The target is the NlpE-like protein of Arenicella xantha.

Target sequence: MLFAGCTHHDAEVSVPSHWRYDTEEFSFGLQIIDEENCIAYAIHHERDGVGSDCKYQVKGNNYLVMGIKSDDSLHEPEYYKYIPEKQIFRYILEEGSETTMFELKEIEN

Starting nanobody, numbered sequentially along the chain: QVQLVETGGGLVQPGGSLRLSCTASGFGSSSPFMTWYRQAPGKQRELVAVIDLDGTNTNYTDSVRGRFTISRDNTKNMVYLQMNSLKPEDTAVYYCNVLGSSSWGQGTQVTVSS

Structure prediction before any mutation:
Amino acid sequence: MLFAGCTHHDAEVSVPSHWRYDTEEFSFGLQIIDEENCIAYAIHHERDGVGSDCKYQVKGNNYLVMGIKSDDSLHEPEYYKYIPEKQIFRYILEEGSETTMFELKEIEN
Amino acid sequence: QVQLVETGGGLVQPGGSLRLSCTASGFGSSSPFMTWYRQAPGKQRELVAVIDLDGTNTNYTDSVRGRFTISRDNTKNMVYLQMNSLKPEDTAVYYCNVLGSSSWGQGTQVTVSS
């Protein structure tokens, strides 16, 4: 809730929510479905895309996203760091790294 | 479905170089983010490098930055990992993948040993 003269930043990610990085030709997205389930996808705007169901766990502001393999086992975690003051996820190659690959912004519907 | 084939691994001395190649099919010629991972014996698979669709944006883990270069040639549907100044710590099976995919190829073994 925002009031005149105040700024509020959500400390936690909304559930469900949809986060995306867009370029002219492609989009990469993360859909938070419920408290443990997600969908990660990559779509070229003029061609087919790919998506995987995933599981996730939250440790502080780190979202550990684990793709579900065809044998129902989990892939090793990939790291998304939530930055409440900017309302973004930063995709990070390894835990503790300062290097950001790209940033996902929340989109509506 | 995405199919991934990695090649170019081998045995090399410390300080040497190798160039890995990856063919990804199932998207046609326009693949989204492409990645390289590696898995050392007894360790979990770790992401090493990523490149976007047109090759403009790349990134690397700190342990390989300045030594490894990811590139792609969309006309050949190929992704590459140029590995220079190799160290014994780089010994691993290397895998490419499409970001967002849980399918994996066989990988290619890189061994750095004196």

All structures and binding outcomes here are computed predictions, not measurements.

Q: The first trial changes the nanobody's G to E at position 28 (CDR1) and N to T at position 57 (CDR2). The starting design, which serves as the template, has no reliable pose from which to read contacts. These mutations would impair recognition of the target. True?

A: True, recognition is predicted to suffer. Adding a charge and swapping an amide for a hydroxyl leaves the pose uncertain, and the template is kept.

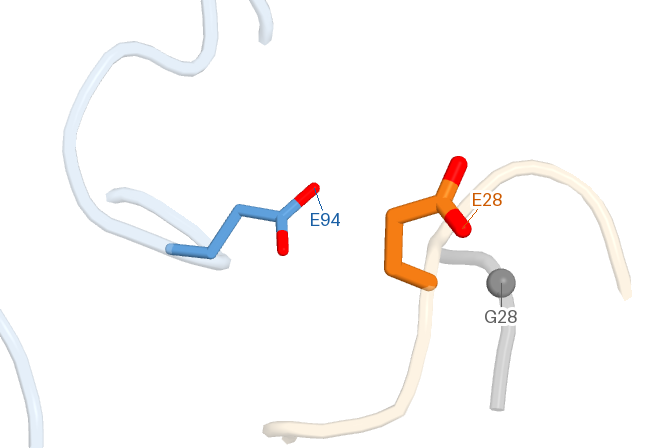
G to E at position 28 near target E94, with the old residue gray, the new one orange and the target blue. Only one of the repeated predictions is pictured each time, with dashes for its possible hydrogen bonds; only those that persist from model to model count as bonds in the text.

Q: What is the predicted binding consequence of S to D at position 102, in CDR3?

A: Decline. Neither the hydroxyl nor the carboxylate has a dependable partner, so the cause is unclear.

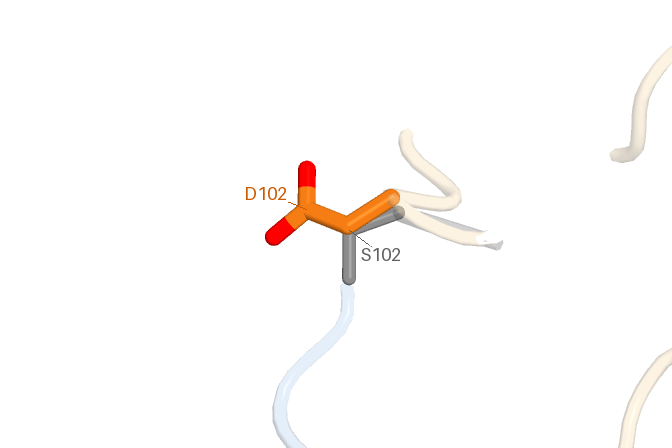
S to D at position 102, with no target residue close enough to draw.

Q: Assume CDR1 receives S to L at position 29 and F to Y at position 33. Is binding predicted to drop?

A: Yes, it is predicted to drop. One site becomes greasier and the other gains a hydroxyl, but no clear binding mode emerges.

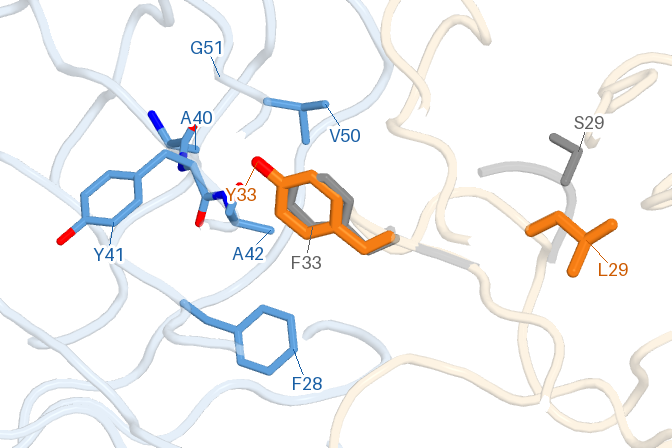
S to L at position 29 and F to Y at position 33, with target F28, Y41 and V50.

Q: Combining S to A at position 30, L to Q at position 53 and S to N at position 102, one in each CDR, would impair recognition. True?

A: True, modelled recognition worsens. The nanobody's placement remains doubtful, and no single mutation can be blamed.

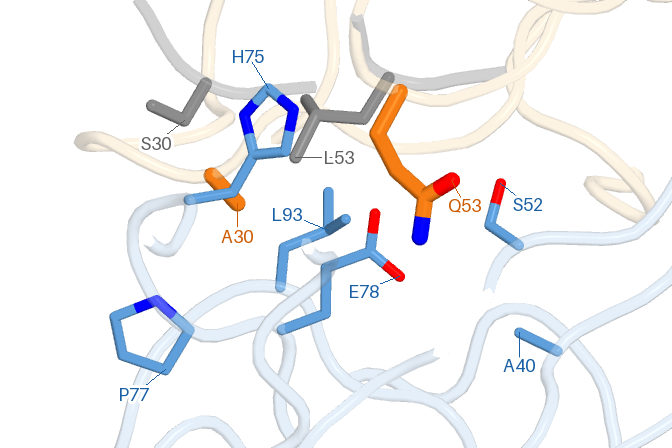
L to Q at position 53 and S to A at position 30, with target H75, E78 and L93.

Q: What verdict describes predicted binding after L to D at position 53, in CDR2?

A: Decline. Both polar replacements of this leucine appear in poorer designs, which may reflect a hydrophobic preference, though there are no trustworthy contacts to confirm it.

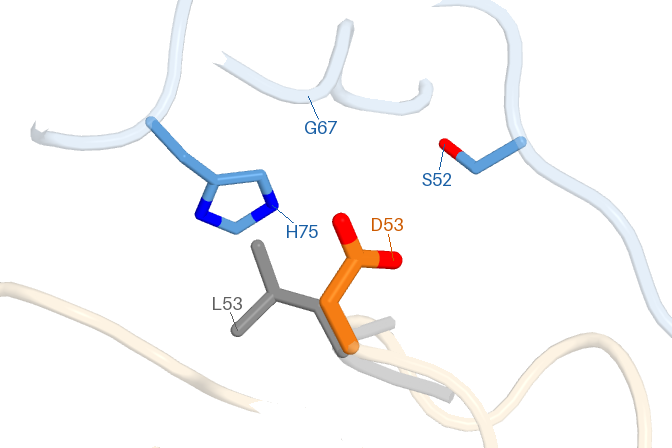
L to D at position 53, with target S52, G67 and H75.

Q: Suppose F to L at position 33 removes an aromatic ring from CDR1. Is binding expected to fall?

A: Yes, it is expected to fall. The ring may offer useful surface that leucine lacks, but the pose is too uncertain to tell.

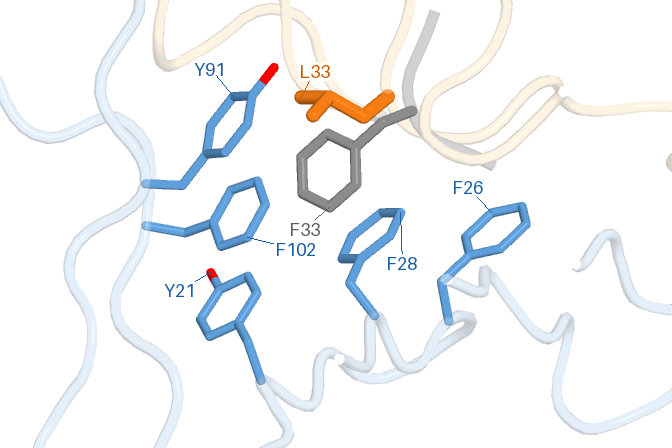
F to L at position 33, with target Y21, F28 and F102.

Q: Reworking CDR1 with F to Y at position 27, P to L at position 32 and F to I at position 33 would weaken recognition. True?

A: True, according to the prediction. The loop gains a hydroxyl and loses both a rigid proline and an aromatic ring, still without docking convincingly.

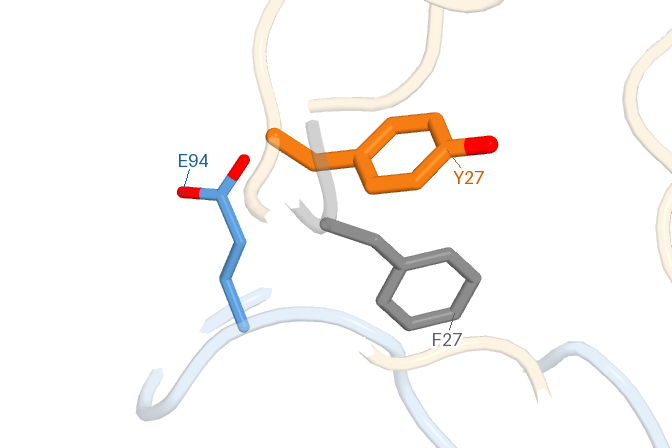
F to Y at position 27, with target E94.

Q: CDR1 takes F to D at position 27 and G to L at position 28, while CDR3 takes S to Y at position 102. What is the computed effect on binding?

A: Decline. No reliable contacts explain it, and the starting design remains the template.

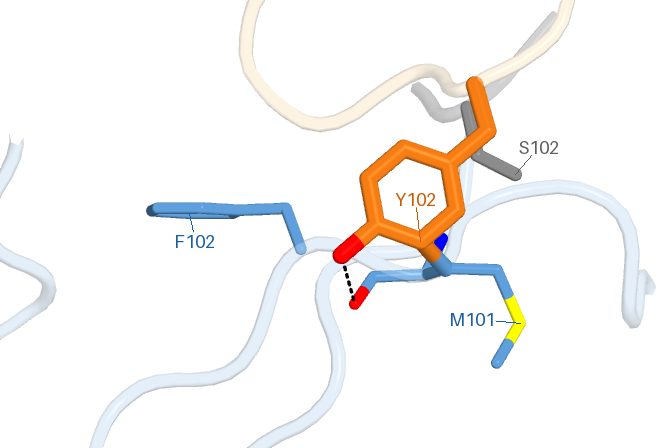
S to Y at position 102, with target M101 and F102.

Q: Assume L to Y at position 99 puts an aromatic ring into CDR3. Is binding predicted to drop?

A: Yes, a drop is predicted. With the pose unresolved for both residues, the reason stays open.

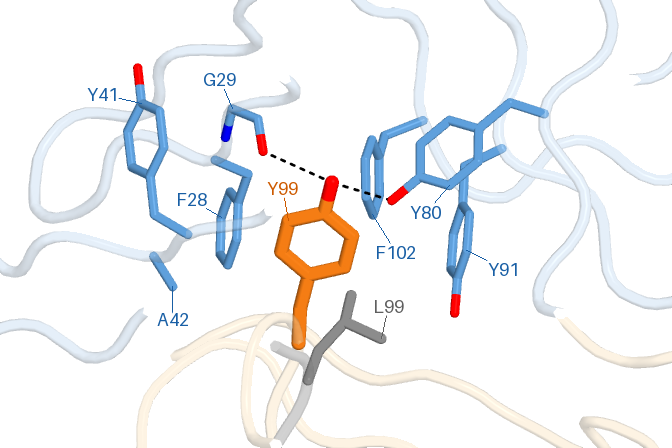
L to Y at position 99, with target F28, Y91 and F102.

Q: G to R at position 100 replaces a CDR3 glycine that has no assignable contacts. This would impair recognition. True?

A: Not true; predicted recognition improves greatly, and this becomes the template. The nanobody now adopts a definite pose. Its R100 lies against target F28, A40 and E78, forms a salt bridge with E78, and hydrogen-bonds to Y80 and the backbone of G29 and Y41. A long side chain with a polar tip probably anchors CDR3 to these strands as glycine cannot.

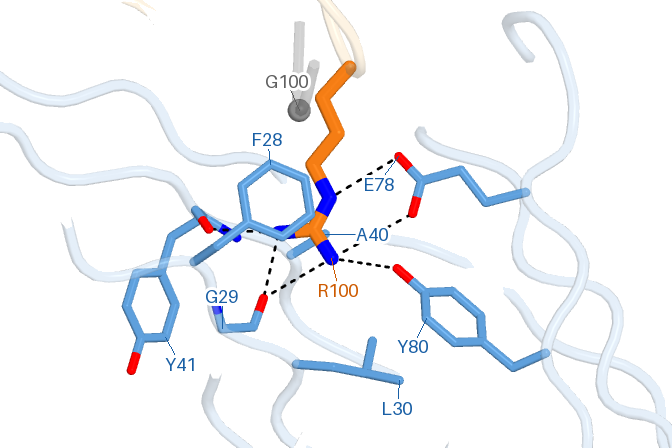
G to R at position 100, with target F28, G29, Y41, E78 and Y80.

Q: N to E at position 57 and T to A at position 58 alter two CDR2 residues that only graze target M101. What is the predicted binding consequence?

A: Improvement. Both mutations join the template. The new residues still just brush M101, but the nanobody's framework R65 gains a hydrogen bond to target T99. The benefit may therefore be indirect, and neither mutation can be credited alone.

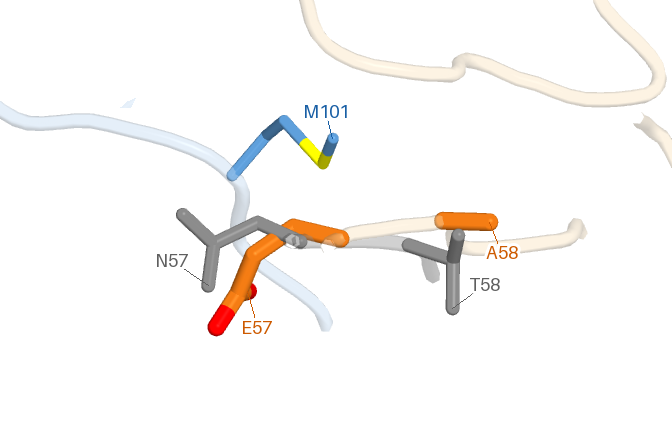
N to E at position 57 and T to A at position 58, with target M101.

Q: Suppose L to F at position 99 is introduced, where the CDR3 leucine nestles among target F28, Y91 and F102. Is binding expected to weaken?

A: Yes, it is expected to weaken, so leucine stays. Phenylalanine keeps all three partners and also reaches target E78, but a rigid ring may fit this aromatic cluster less comfortably than an aliphatic chain.

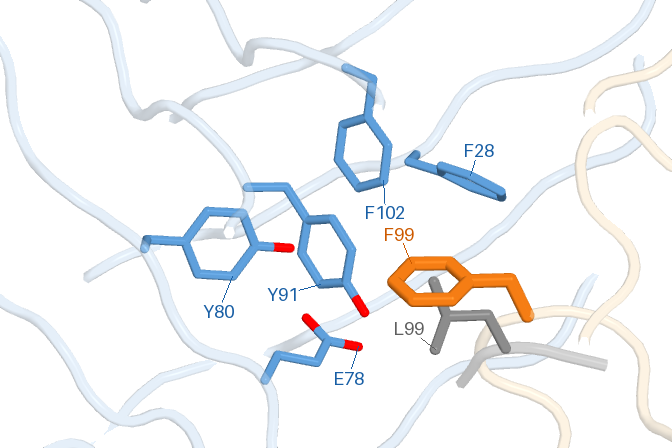
L to F at position 99, with target F28, E78, Y91 and F102.

Q: CDR2 receives V to K at position 50, A to H at position 58 and N to V at position 59. The valine rests on target L93 and M101, the alanine skims M101, and the asparagine touches L93 and T99 while hydrogen-bonding to the T100 backbone. Recognition would be impaired. True?

A: True, predicted recognition is far poorer, and the template stands. The new K50 forms a salt bridge with target E76 and hydrogen bonds to Y91 and the L93 backbone. The histidine grazes target L93, and the new valine meets L93 and E94 without the bond to T100.

The pose also shifts: nanobody Y37 and R45 lose their hold on target E76, and nanobody T61 leaves target E94. Placing a charge on a hydrophobic patch and removing a backbone hydrogen bond plausibly cost more than the new bonds repay, though the mutations are not tested separately.

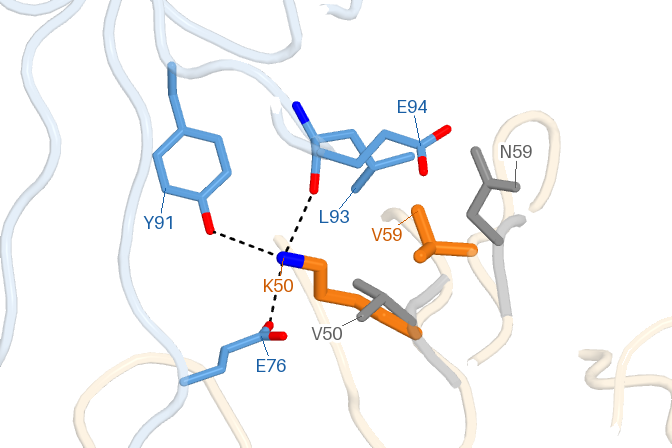
V to K at position 50 and N to V at position 59, with target E76, Y91, L93 and E94.

Q: D to E at position 52 lengthens a CDR2 residue in faint contact with target M101, and L to Y at position 99 replaces the leucine beside target F28, Y91 and F102. Which word sums up the modelled effect on binding?

A: Decline. It is a steep one, the pose becomes unreliable, and neither mutation is kept. The glutamate may contribute, but the result agrees with the other trials of aromatic rings at position 99.

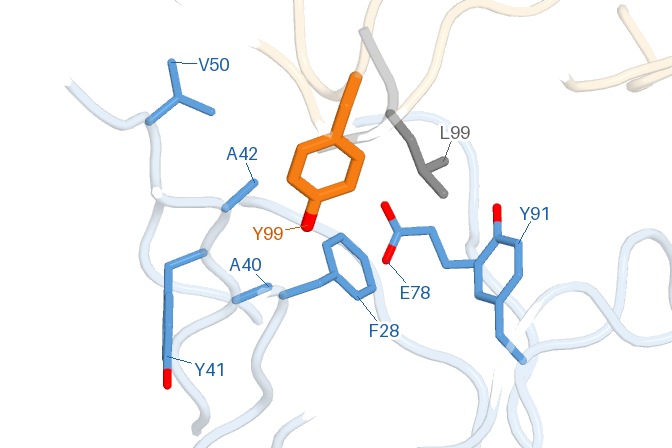
L to Y at position 99, with target F28, E78 and Y91.

Q: Assume L to F at position 53, L to M at position 99 and R to H at position 100 come together. In the template, L53 touches target F26, L99 sits in the aromatic cluster, and R100 holds its hydrogen bonds and its salt bridge to target E78. Is binding predicted to drop?

A: No, it is predicted to rise, and all three enter the template. The nanobody's F53 spans target F26 and H44, while its M99 keeps the aromatic cluster and adds target E78. Its H100 lies against target F28, A40 and Y41, retains the bonds to G29, Y41 and Y80, and hydrogen-bonds to E78 in place of the salt bridge.

Elsewhere, nanobody S30 and P32 gain contact with target H44 and A42, respectively, although framework R45 loses its salt bridge to target E76 and nears the like-charged K69. Better packing seems to outweigh the lost charge pairs, but each mutation's share is unknown.

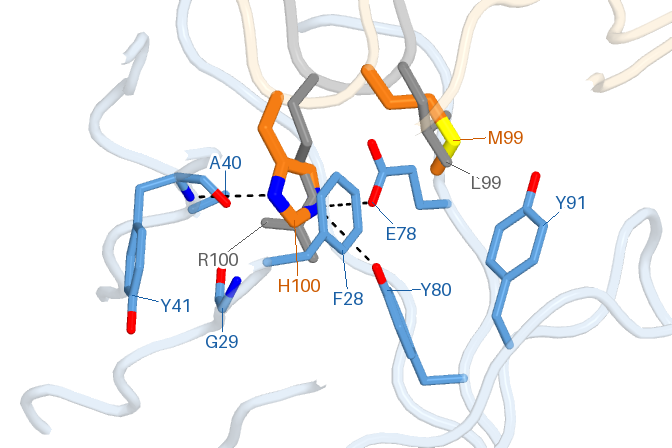
R to H at position 100 and L to M at position 99, with target F28, Y41, E78, Y80 and Y91.

Q: P to W at position 32 replaces a CDR1 proline tucked against target F26, F28 and A42. This would impair recognition. True?

A: True, predicted recognition falls sharply, and proline is retained. No dependable pose remains. Tryptophan is probably too bulky here, or the loop may need proline's rigidity.

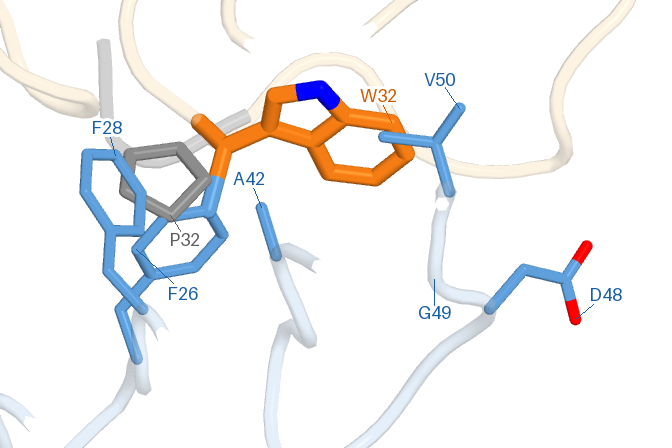
P to W at position 32, with target F26, F28 and A42.

The best design comes from the fifteenth trial and is predicted to bind far better than the start, with a confidently modelled interface. It carries the new residues F53, E57, A58, M99 and H100.

Final sequence: QVQLVETGGGLVQPGGSLRLSCTASGFGSSSPFMTWYRQAPGKQRELVAVIDFDGTEANYTDSVRGRFTISRDNTKNMVYLQMNSLKPEDTAVYYCNVMHSSSWGQGTQVTVSS

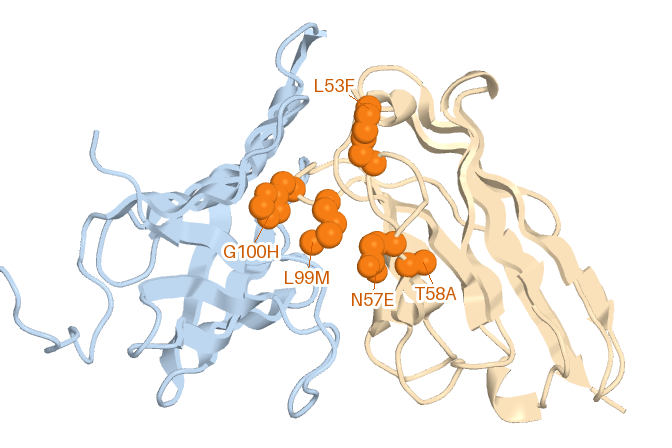
The final complex, with the target pale blue, the nanobody pale orange and the side chains that differ from the start as orange spheres.

Q: What do the predictions favor in a binder for this target?

A: Above all, they favor a side chain at position 100, such as arginine or histidine, that can lie against target F28 and A40 while bonding to E78, Y80 and the strand backbone. Beside it, position 99 suits leucine or methionine.

Hydrophobic contacts surround this anchor. Nanobody F27 covers target A42 to H44 and D48 to V50, and nanobody P32, F33 and F53 meet the aromatic surface around target F26 and F28. Nanobody V50 rests on target L93 and M101, next to the backbone hydrogen bond made by nanobody N59. The binder's E57 and A58 are favored as a pair.

The predictions argue against aromatic rings at position 99, tryptophan at position 32, and a reworked CDR2 that includes a charge at 50 and loses the amide at 59. An added salt bridge is no guarantee of better predicted binding when the surrounding fit is disturbed.